The target is a plasmid stabilization protein from Burkholderiaceae, or possibly one domain of it.

Target sequence: MIVRLSDLAIAELEAIADYIARDNPRRVMTFVREIRDKCVSLAEMPFAFPLVPRFERHGVRHRVYGNYQIFYRIVGDPPTQIDVLHVLHGARDYAAVLF

Its site combines a strand (Ile2 to Leu5) with helical surface that carries hydrophobic residues such as Leu13 and Val32 alongside charged Asp7, Glu14, Asp18 and Arg36. The binder is a nanobody, numbered sequentially along its chain.

Starting sequence: QVQLVESGGGLVQAGGSLRLSCAVSGRTLFIHEMGWFRQAPGKEREFVAGILWSDGSTYVADSAKGRFTISRDNAKNSVYLQMDSLKPEDTALYYCAASTNIGRPVSVSASDYNYWGQGTQVTVSS

This is the structural model for those sequences.
């Protein structure tokens, strides 16, 4: 099973990495490794995390990672792919971004 | 954004060797794998060789196995394709490609690669 990072998710992750790099460049590589590990675990347990409220019919799920949320969708039945749609700060109004 | 620039192509006699280089620049932090593809006139783009960022593991297409070697130099942000024992059938436009997709070793499908170079021509004369 493959995990696809959307163009938006990549841009969001790179912006987070740029922010981290301003104060602590060494933590950028740790952040990258942690995100990759979280994505691998989504492929291993695609249904482990809850559907996003108000987006249940769209199949959007979310996983908390530190101060961020990883928003994803499962593709295929049986599952063949995970689409990571966004990686957002936990305080943001994700409803405005997801629609 | 990621930029890929290939170099090292040219004209070579059958049995000869070439080394292709791919310089990688821009936002490379989330690149997971790199690969080489080729396209001969009138044919589909085909996988040649690929390499994973994480452990350096490689996969080479059967048509090139034993003759081509993919490698990388992380300090130079570069990927190489050493091509030995070249045949006229190896004549093609060679592309460097990169992917941010996660969850498998080297992908052989062009549709799994997000970023592409412009290509470098390799011509093998008999």
């Amino acid at each position: 099973m493959i995990v696809r990072l959307s163009d938006l998710a990549i841009a969001e992750l790179e912006a987070i990495a740029d922010y981290i790099a301003r104060d602590n460049p060494r933590r950028v590589m740790t952040f990258v490794r942690e995100i990759r590990d979280k994505c691998v675990s989504l492929a291993e347990m695609p249904f482990a995390f809850p559907l996003v409220p108000r987006f249940e019919r769209h199949g959007v799920r979310h996983r908390v990672y530190g101060n961020y949320q990883i928003f994803y969708r499962i593709v295929g039945d049986p599952p063949t792919q995970i689409d990571v749609l966004h990686v957002l700060h936990g305080a943001r109004d994700y409803a405005a971004v997801l629609f | 954004q990621v930029q890929l620039v290939e170099s090292g192509g040219g004209l070579v006699q059958a049995g000869g060797s070439l080394r292709l280089s791919c310089a990688v620049s821009g936002r490379t932090l989330f690149i997971h794998e790199m690969g080489w593809f080729r396209q001969a006139p009138g044919k589909e783009r085909e996988f040649v060789a690929g390499i994973l960022w994480s452990d350096g593991s490689t996969y080479v297409a059967d048509s090139a196995k034993g003759r081509f070697t993919i490698s990388r130099d992380n300090a130079k942000n570069s990927v190489y394709l050493q091509m030995d024992s070249l045949k006229p059938e190896d004549t093609a436009l060679y592309y460097c490609a990169a992917s941010t997709n996660i969850g498998r070793p080297v992908s052989v499908s062009a549709s799994d690669y997000n970023y592409w170079g412009q290509g470098t021509q390799v011509t093998v004369s008999s």

At the outset, the binder's CDR1 loop lies against the helices, while its CDR3 loop reaches the strand. Every structure and binding outcome here is a computational prediction, not an assay result. Each mutant is compared with the working design, meaning the best so far, and swaps always refer to binder residues.

With histidine in place of Arg27 and glutamate in place of Ile102, would you expect a stronger or weaker binder?

Prediction: Much weaker, with no reliable pose. Arg27 forms salt bridges with target Glu14 and Asp18, which a shorter, mostly neutral histidine is unlikely to keep. Ile102 rests against target Arg36 and Cys39, where glutamate might bury a charge. Either swap could be responsible.

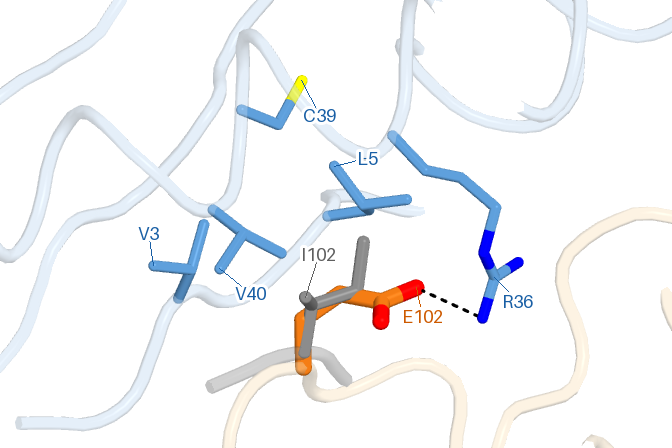
Glutamate in place of Ile102 near target Val3, Arg36 and Cys39, with the old side chain gray, the new one orange and target residues blue. Here and below, any dashes link polar atoms that lie close in one sampled model; the description keeps to bonds found in a majority of the models.

What do valine in place of Leu29 and tyrosine in place of His32 mean for target engagement?

Prediction: Probably weaker engagement. Leu29, in CDR1, nestles against target Val28 and Val32, and valine may be too short to reach them. His32 only grazes target Arg36. The mutant's placement is uncertain, so the cause is too.

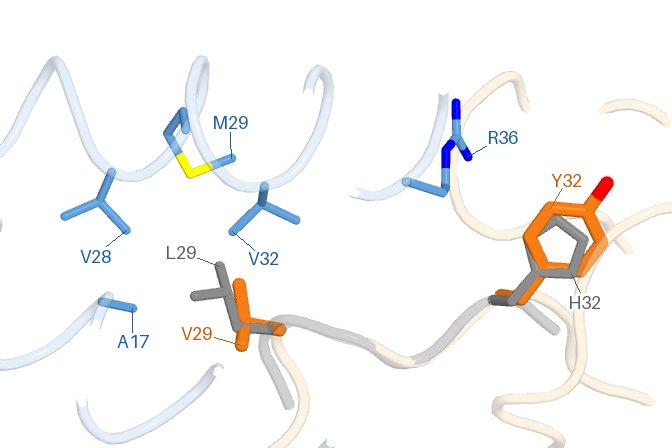
Valine in place of Leu29 and tyrosine in place of His32, with target Val28, Val32 and Arg36.

Is a mutant with glycine in place of Leu29 and valine in place of Thr100 likely to gain or lose affinity?

Prediction: Likely to lose affinity, and no pose is convincing. Glycine removes the side chain that covers target Val28 and Val32. In CDR3, valine is close in shape to Thr100, which leans on target Ile10, so the missing leucine is the more obvious suspect.

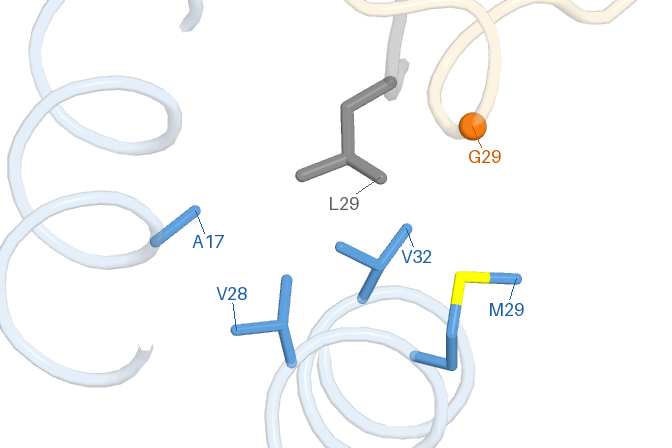
Glycine in place of Leu29, with target Val28, Met29 and Val32.

What is the effect on binding of valine in place of Ile102 and serine in place of Gly103?

Prediction: Positive. Val102 keeps the backbone-to-backbone hydrogen bond with target Val3, and its packing shifts from Arg36 and Cys39 to Cys39 and Val40, perhaps a better fit for a small hydrophobic group. Gly103 only brushes target Met1, and Ser103 makes no lasting contact. Binder Asp112 gains contact with target Ile2, while Leu29 loses a backbone hydrogen bond to target Arg36. Neither swap can be credited alone, and both enter the working design.

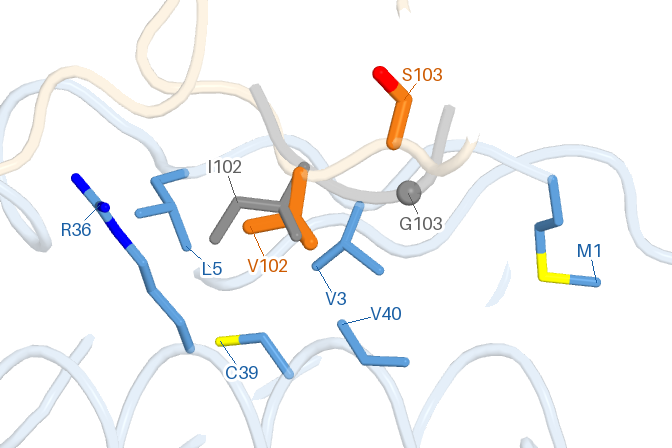
Valine in place of Ile102 and serine in place of Gly103, with target Met1, Val3, Cys39 and Val40.

How does a mutant with tyrosine in place of both Leu29 and Phe30 compare with the working design?

Prediction: It probably underperforms by a wide margin, and its pose is unresolved. Phe30 sits against target Leu13, Glu14 and Val32, where an added hydroxyl may be hard to accommodate. A ring at position 29 could also crowd the target's valines.

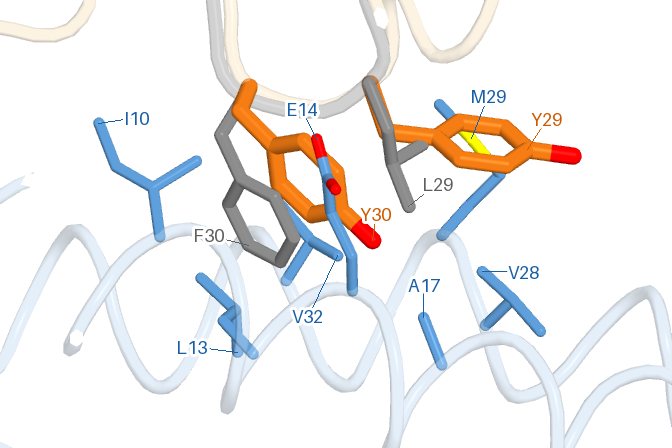
Tyrosine in place of Leu29 and Phe30, with target Leu13, Glu14, Val28 and Val32.

Would isoleucine in place of Leu29 and glycine in place of Phe30 make a stronger or weaker binder?

Prediction: Much weaker, with no dependable pose. Isoleucine stays hydrophobic but branches differently, and glycine removes the ring that covers target Leu13 and Val32. Together they plausibly undo CDR1's hydrophobic packing.

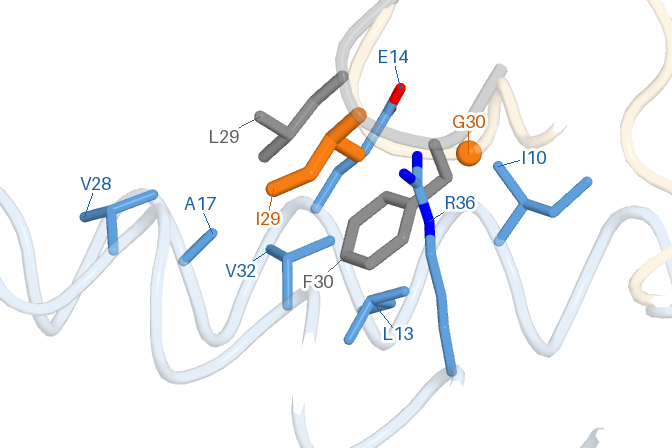
Isoleucine in place of Leu29 and glycine in place of Phe30, with target Leu13, Val28 and Val32.

What happens to engagement with asparagine in place of Ser54 and leucine in place of Asn101?

Prediction: It probably weakens. Ser54, in CDR2, lies at the fringe of target Arg36, while Asn101 lies along Ile2 and Arg4 of the target strand. Leucine cannot offer the exposed strand a side-chain hydrogen bond, though without a trustworthy pose that explanation is tentative.

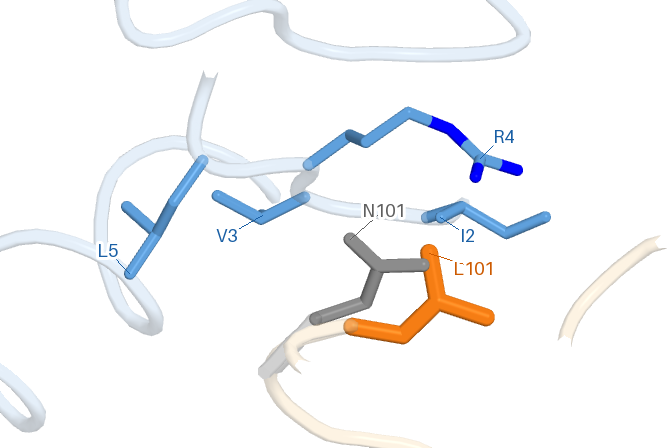
Leucine in place of Asn101, with target Ile2, Val3, Arg4 and Leu5.

Is affinity likely to rise or fall with tryptophan in place of Leu29 and aspartate in place of Ser54?

Prediction: Likely to fall sharply, with no settled pose. Tryptophan may be too bulky for leucine's spot on target Val28 and Val32. Aspartate could in principle pair with target Arg36, but any such benefit fails to rescue the mutant.

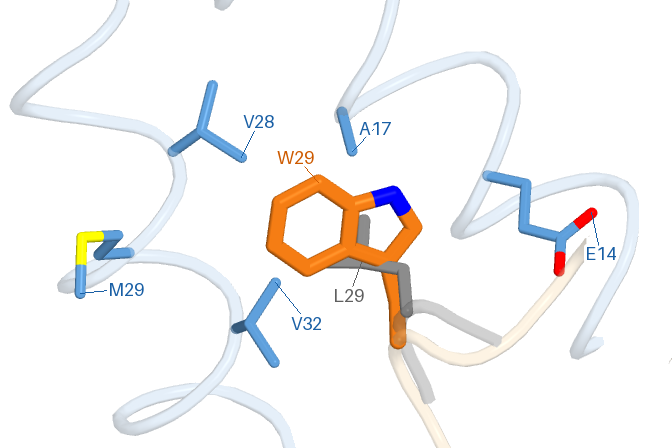
Tryptophan in place of Leu29, with target Val28, Met29 and Val32.

How is binding affected by lysine in place of Leu29 and methionine in place of Asn101?

Prediction: Very negatively. Lysine brings charge to a residue that faces the target's valines, and methionine removes the amide beside its strand. Both look like chemical mismatches, although no credible pose is available to confirm this.

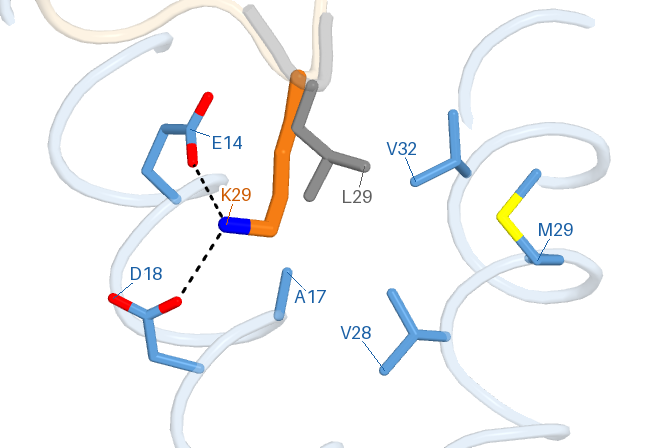
Lysine in place of Leu29, with target Glu14, Asp18, Val28 and Val32.

How do methionine in place of Leu29 and arginine in place of Asn101 fare against the working design?

Prediction: The mutant probably underperforms. Methionine keeps target Val28 and Val32 and adds target Met29. Arg101 leaves target Ile2 and Arg4 for a salt bridge with Asp7. The backbone bond to target Val3 passes from Val102 to Ser103, and binder Arg104 pairs with target Glu44, while Thr100 loses target Ile10 and Asp112 loses target Ile2. CDR3 appears to slip along the strand, which may cost more than the new salt bridges return.

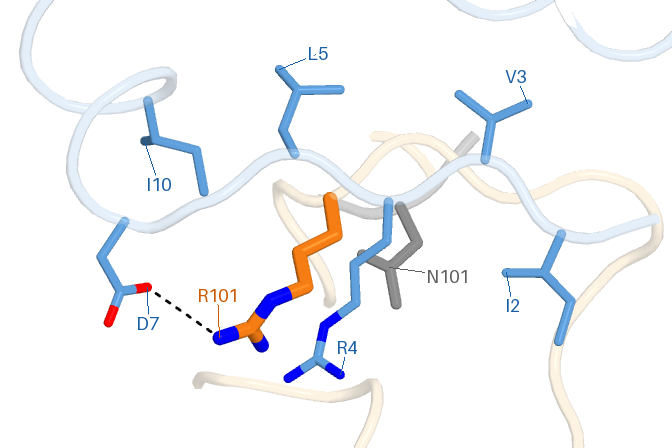
Arginine in place of Asn101, with target Ile2, Arg4, Asp7 and Ile10.

With alanine in place of Leu29 and tyrosine in place of Ser54, would you call the binder stronger or weaker?

Prediction: Much weaker, and its position on the target is unclear. Alanine probably leaves a gap over target Val28 and Val32, while tyrosine adds bulk where serine just skims target Arg36.

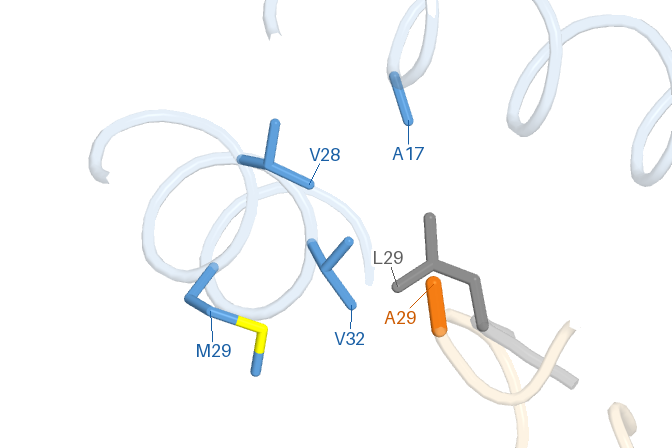
Alanine in place of Leu29, with target Ala17, Val28 and Val32.

What follows for engagement from valine in place of Phe30 and serine in place of Val102?

Prediction: Probably far weaker engagement, with no reliable pose. Both loops give up hydrophobic surface. Valine is unlikely to span target Leu13 and Val32 as the ring does, and serine offers little to target Cys39 and Val40.

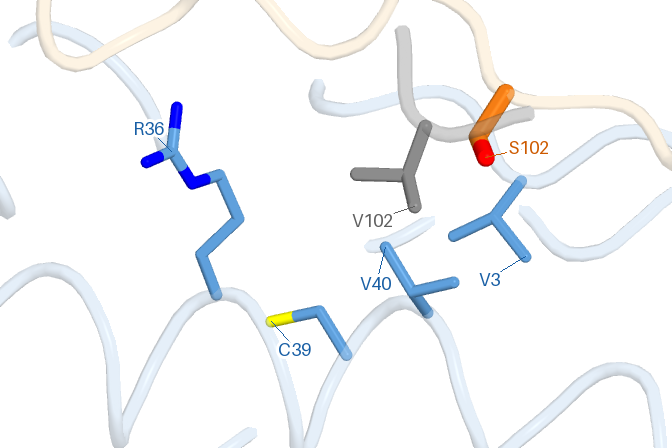
Serine in place of Val102, with target Val3, Cys39 and Val40.

Is a mutant with glutamine in place of both Phe30 and Asn101 likely to gain or lose affinity?

Prediction: Likely to lose a great deal. Glutamine puts a polar group where Phe30 meets target Leu13 and Val32. At position 101 it preserves the amide but extends it, possibly too far for the strand. No clear pose emerges to separate these effects.

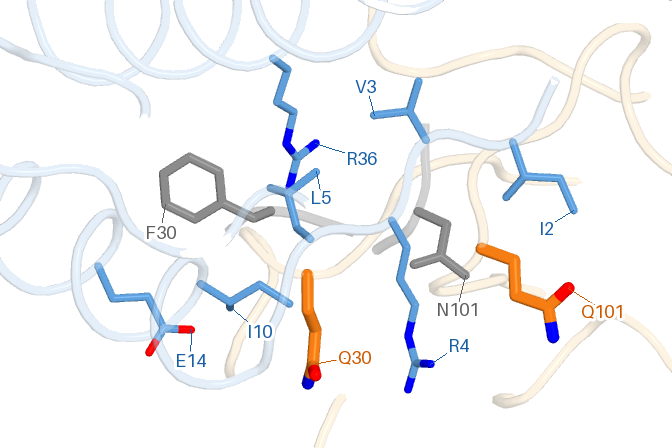
Glutamine in place of Phe30 and Asn101, with target Ile2, Arg4, Ile10 and Glu14.

What is the effect of tyrosine in place of Phe30 and tryptophan in place of Val102?

Prediction: Strongly negative, with no convincing pose. The hydroxyl may again be unwelcome near target Leu13 and Val32. Tryptophan probably overfills the space by target Cys39 and Val40, which could also break the backbone bond to Val3.

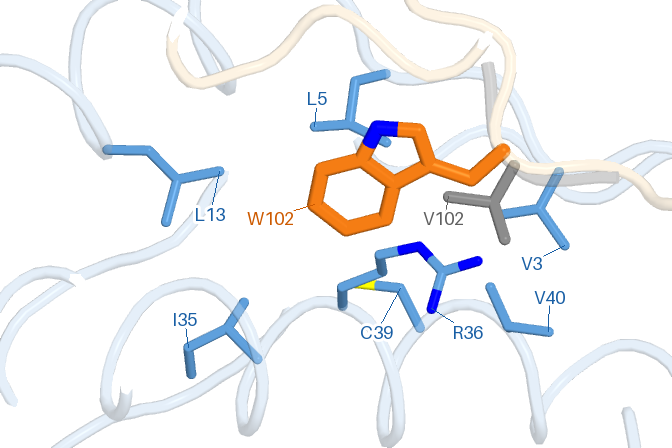
Tryptophan in place of Val102, with target Val3, Arg36, Cys39 and Val40.

How do serine in place of Asn101 and glutamine in place of Asp112 compare with the working design?

Prediction: The mutant probably underperforms. Asn101 packs against target Ile2 and Arg4, whereas serine only brushes the strand. Gln112 still touches target Ile2 but lacks Asp112's salt bridge to Arg4. Both swaps seem to loosen CDR3's hold on the same stretch.

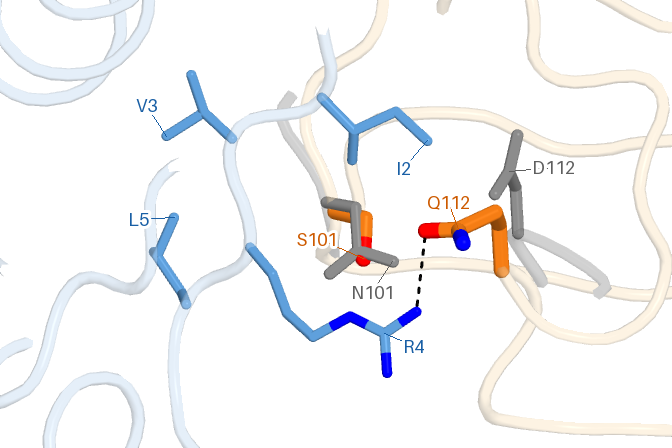
Serine in place of Asn101 and glutamine in place of Asp112, with target Ile2, Val3 and Arg4.

Would threonine in place of Trp53 and arginine in place of Thr100 give a stronger or weaker binder?

Prediction: Much stronger. Thr100 contacts only target Ile10. Arginine keeps that contact, lies against Asp7, forms a salt bridge with it and hydrogen-bonds to the backbone of Leu5. Binder Phe30 also gains target Phe31, while Val102 loses target Val40. Position 53, in CDR2, has no consistent contact before or after, so arginine is the likelier cause, though it is not tested alone. Both swaps are carried forward.

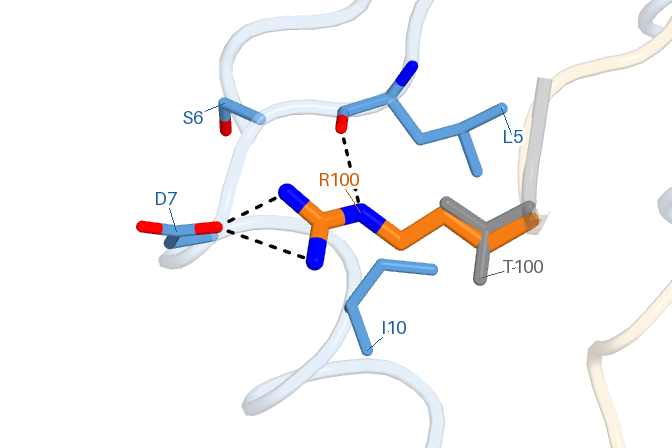
Arginine in place of Thr100, with target Leu5, Asp7 and Ile10.

What do asparagine in place of His32 and tryptophan in place of Tyr113 do to engagement?

Prediction: They probably strengthen it. His32 by now rests on target Arg36, and asparagine keeps that contact while adding a hydrogen bond, a natural role for an amide beside arginine. Binder Phe30 reaches target Ala17, and Val102 regains target Val40. Neither residue at position 113 contacts the target steadily, so contacts do not explain any part that swap plays. Both join the working design.

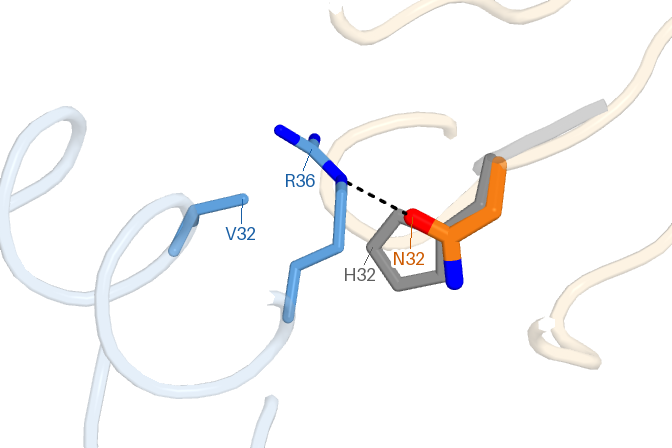
Asparagine in place of His32, with target Val32 and Arg36.

Is affinity likely to rise or fall with isoleucine in place of Phe30 and aspartate in place of Asn101?

Prediction: Likely to fall steeply, with no dependable pose. Phe30 now touches target Leu13, Glu14, Ala17, Phe31 and Val32, a surface isoleucine probably cannot cover. Asn101 now hydrogen-bonds to the backbone of target Leu5, and aspartate, though similar in shape, lacks the amide's donor group.

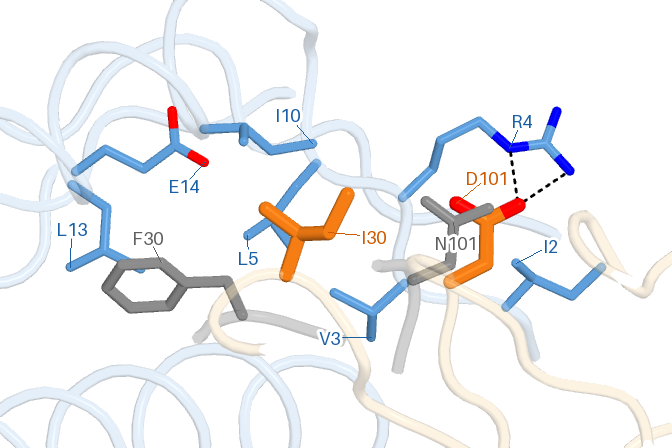
Isoleucine in place of Phe30 and aspartate in place of Asn101, with target Arg4, Leu5, Leu13 and Glu14.

What is the effect on binding of proline in place of Leu29 and glycine in place of Phe30?

Prediction: Strongly negative, and the pose is unresolved. The mutant gives up leucine's packing on target Val28, Met29 and Val32 along with the whole phenyl ring. Proline beside glycine may also reshape CDR1.

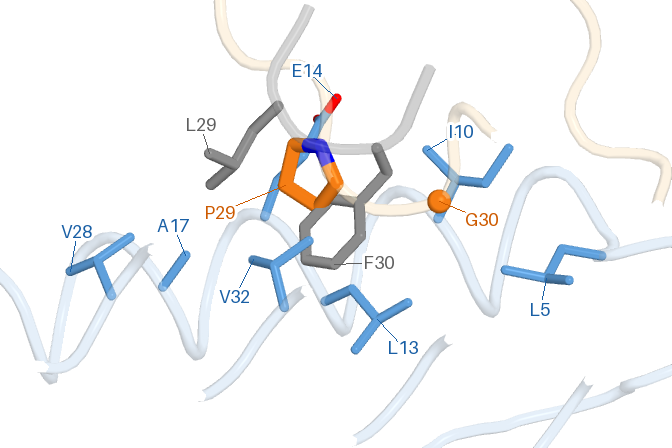
Proline in place of Leu29 and glycine in place of Phe30, with target Leu13, Ala17, Val28 and Val32.

The best design overall carries Asn32, Thr53, Arg100, Val102, Ser103 and Trp113. It is predicted to bind far better than the starting design, and its interface is modelled with confidence.

Final sequence: QVQLVESGGGLVQAGGSLRLSCAVSGRTLFINEMGWFRQAPGKEREFVAGILTSDGSTYVADSAKGRFTISRDNAKNSVYLQMDSLKPEDTALYYCAASRNVSRPVSVSASDWNYWGQGTQVTVSS

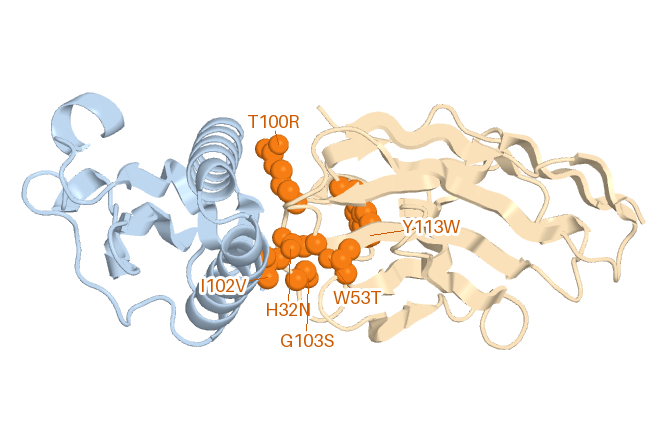
The final complex, with the target pale blue, the binder pale orange and side chains that differ from the start as orange spheres.

Because the swaps come in pairs, preferences at single positions remain inferences. On the helices, the predictions favor binder Leu29 and Phe30 over the hydrophobic patch around target Leu13, Val28 and Val32, with Arg27 paired to target Glu14 and Asp18. Beside target Arg36, they favor modest polar side chains, Asn32 and Ser54.

Along the strand, they favor a long, positive Arg100 reaching target Asp7 and the Leu5 backbone, a short amide at 101, and an acidic Asp112 facing target Arg4. Position 102 suits a small hydrophobic residue that packs against target Cys39 and Val40 while its backbone bonds to Val3.

The predictions argue against replacing Leu29, Phe30 or Asn101, even with close relatives, and against charged, polar or very bulky side chains at 102. They also discourage adding salt bridges at the price of shifting CDR3 along the target's strand.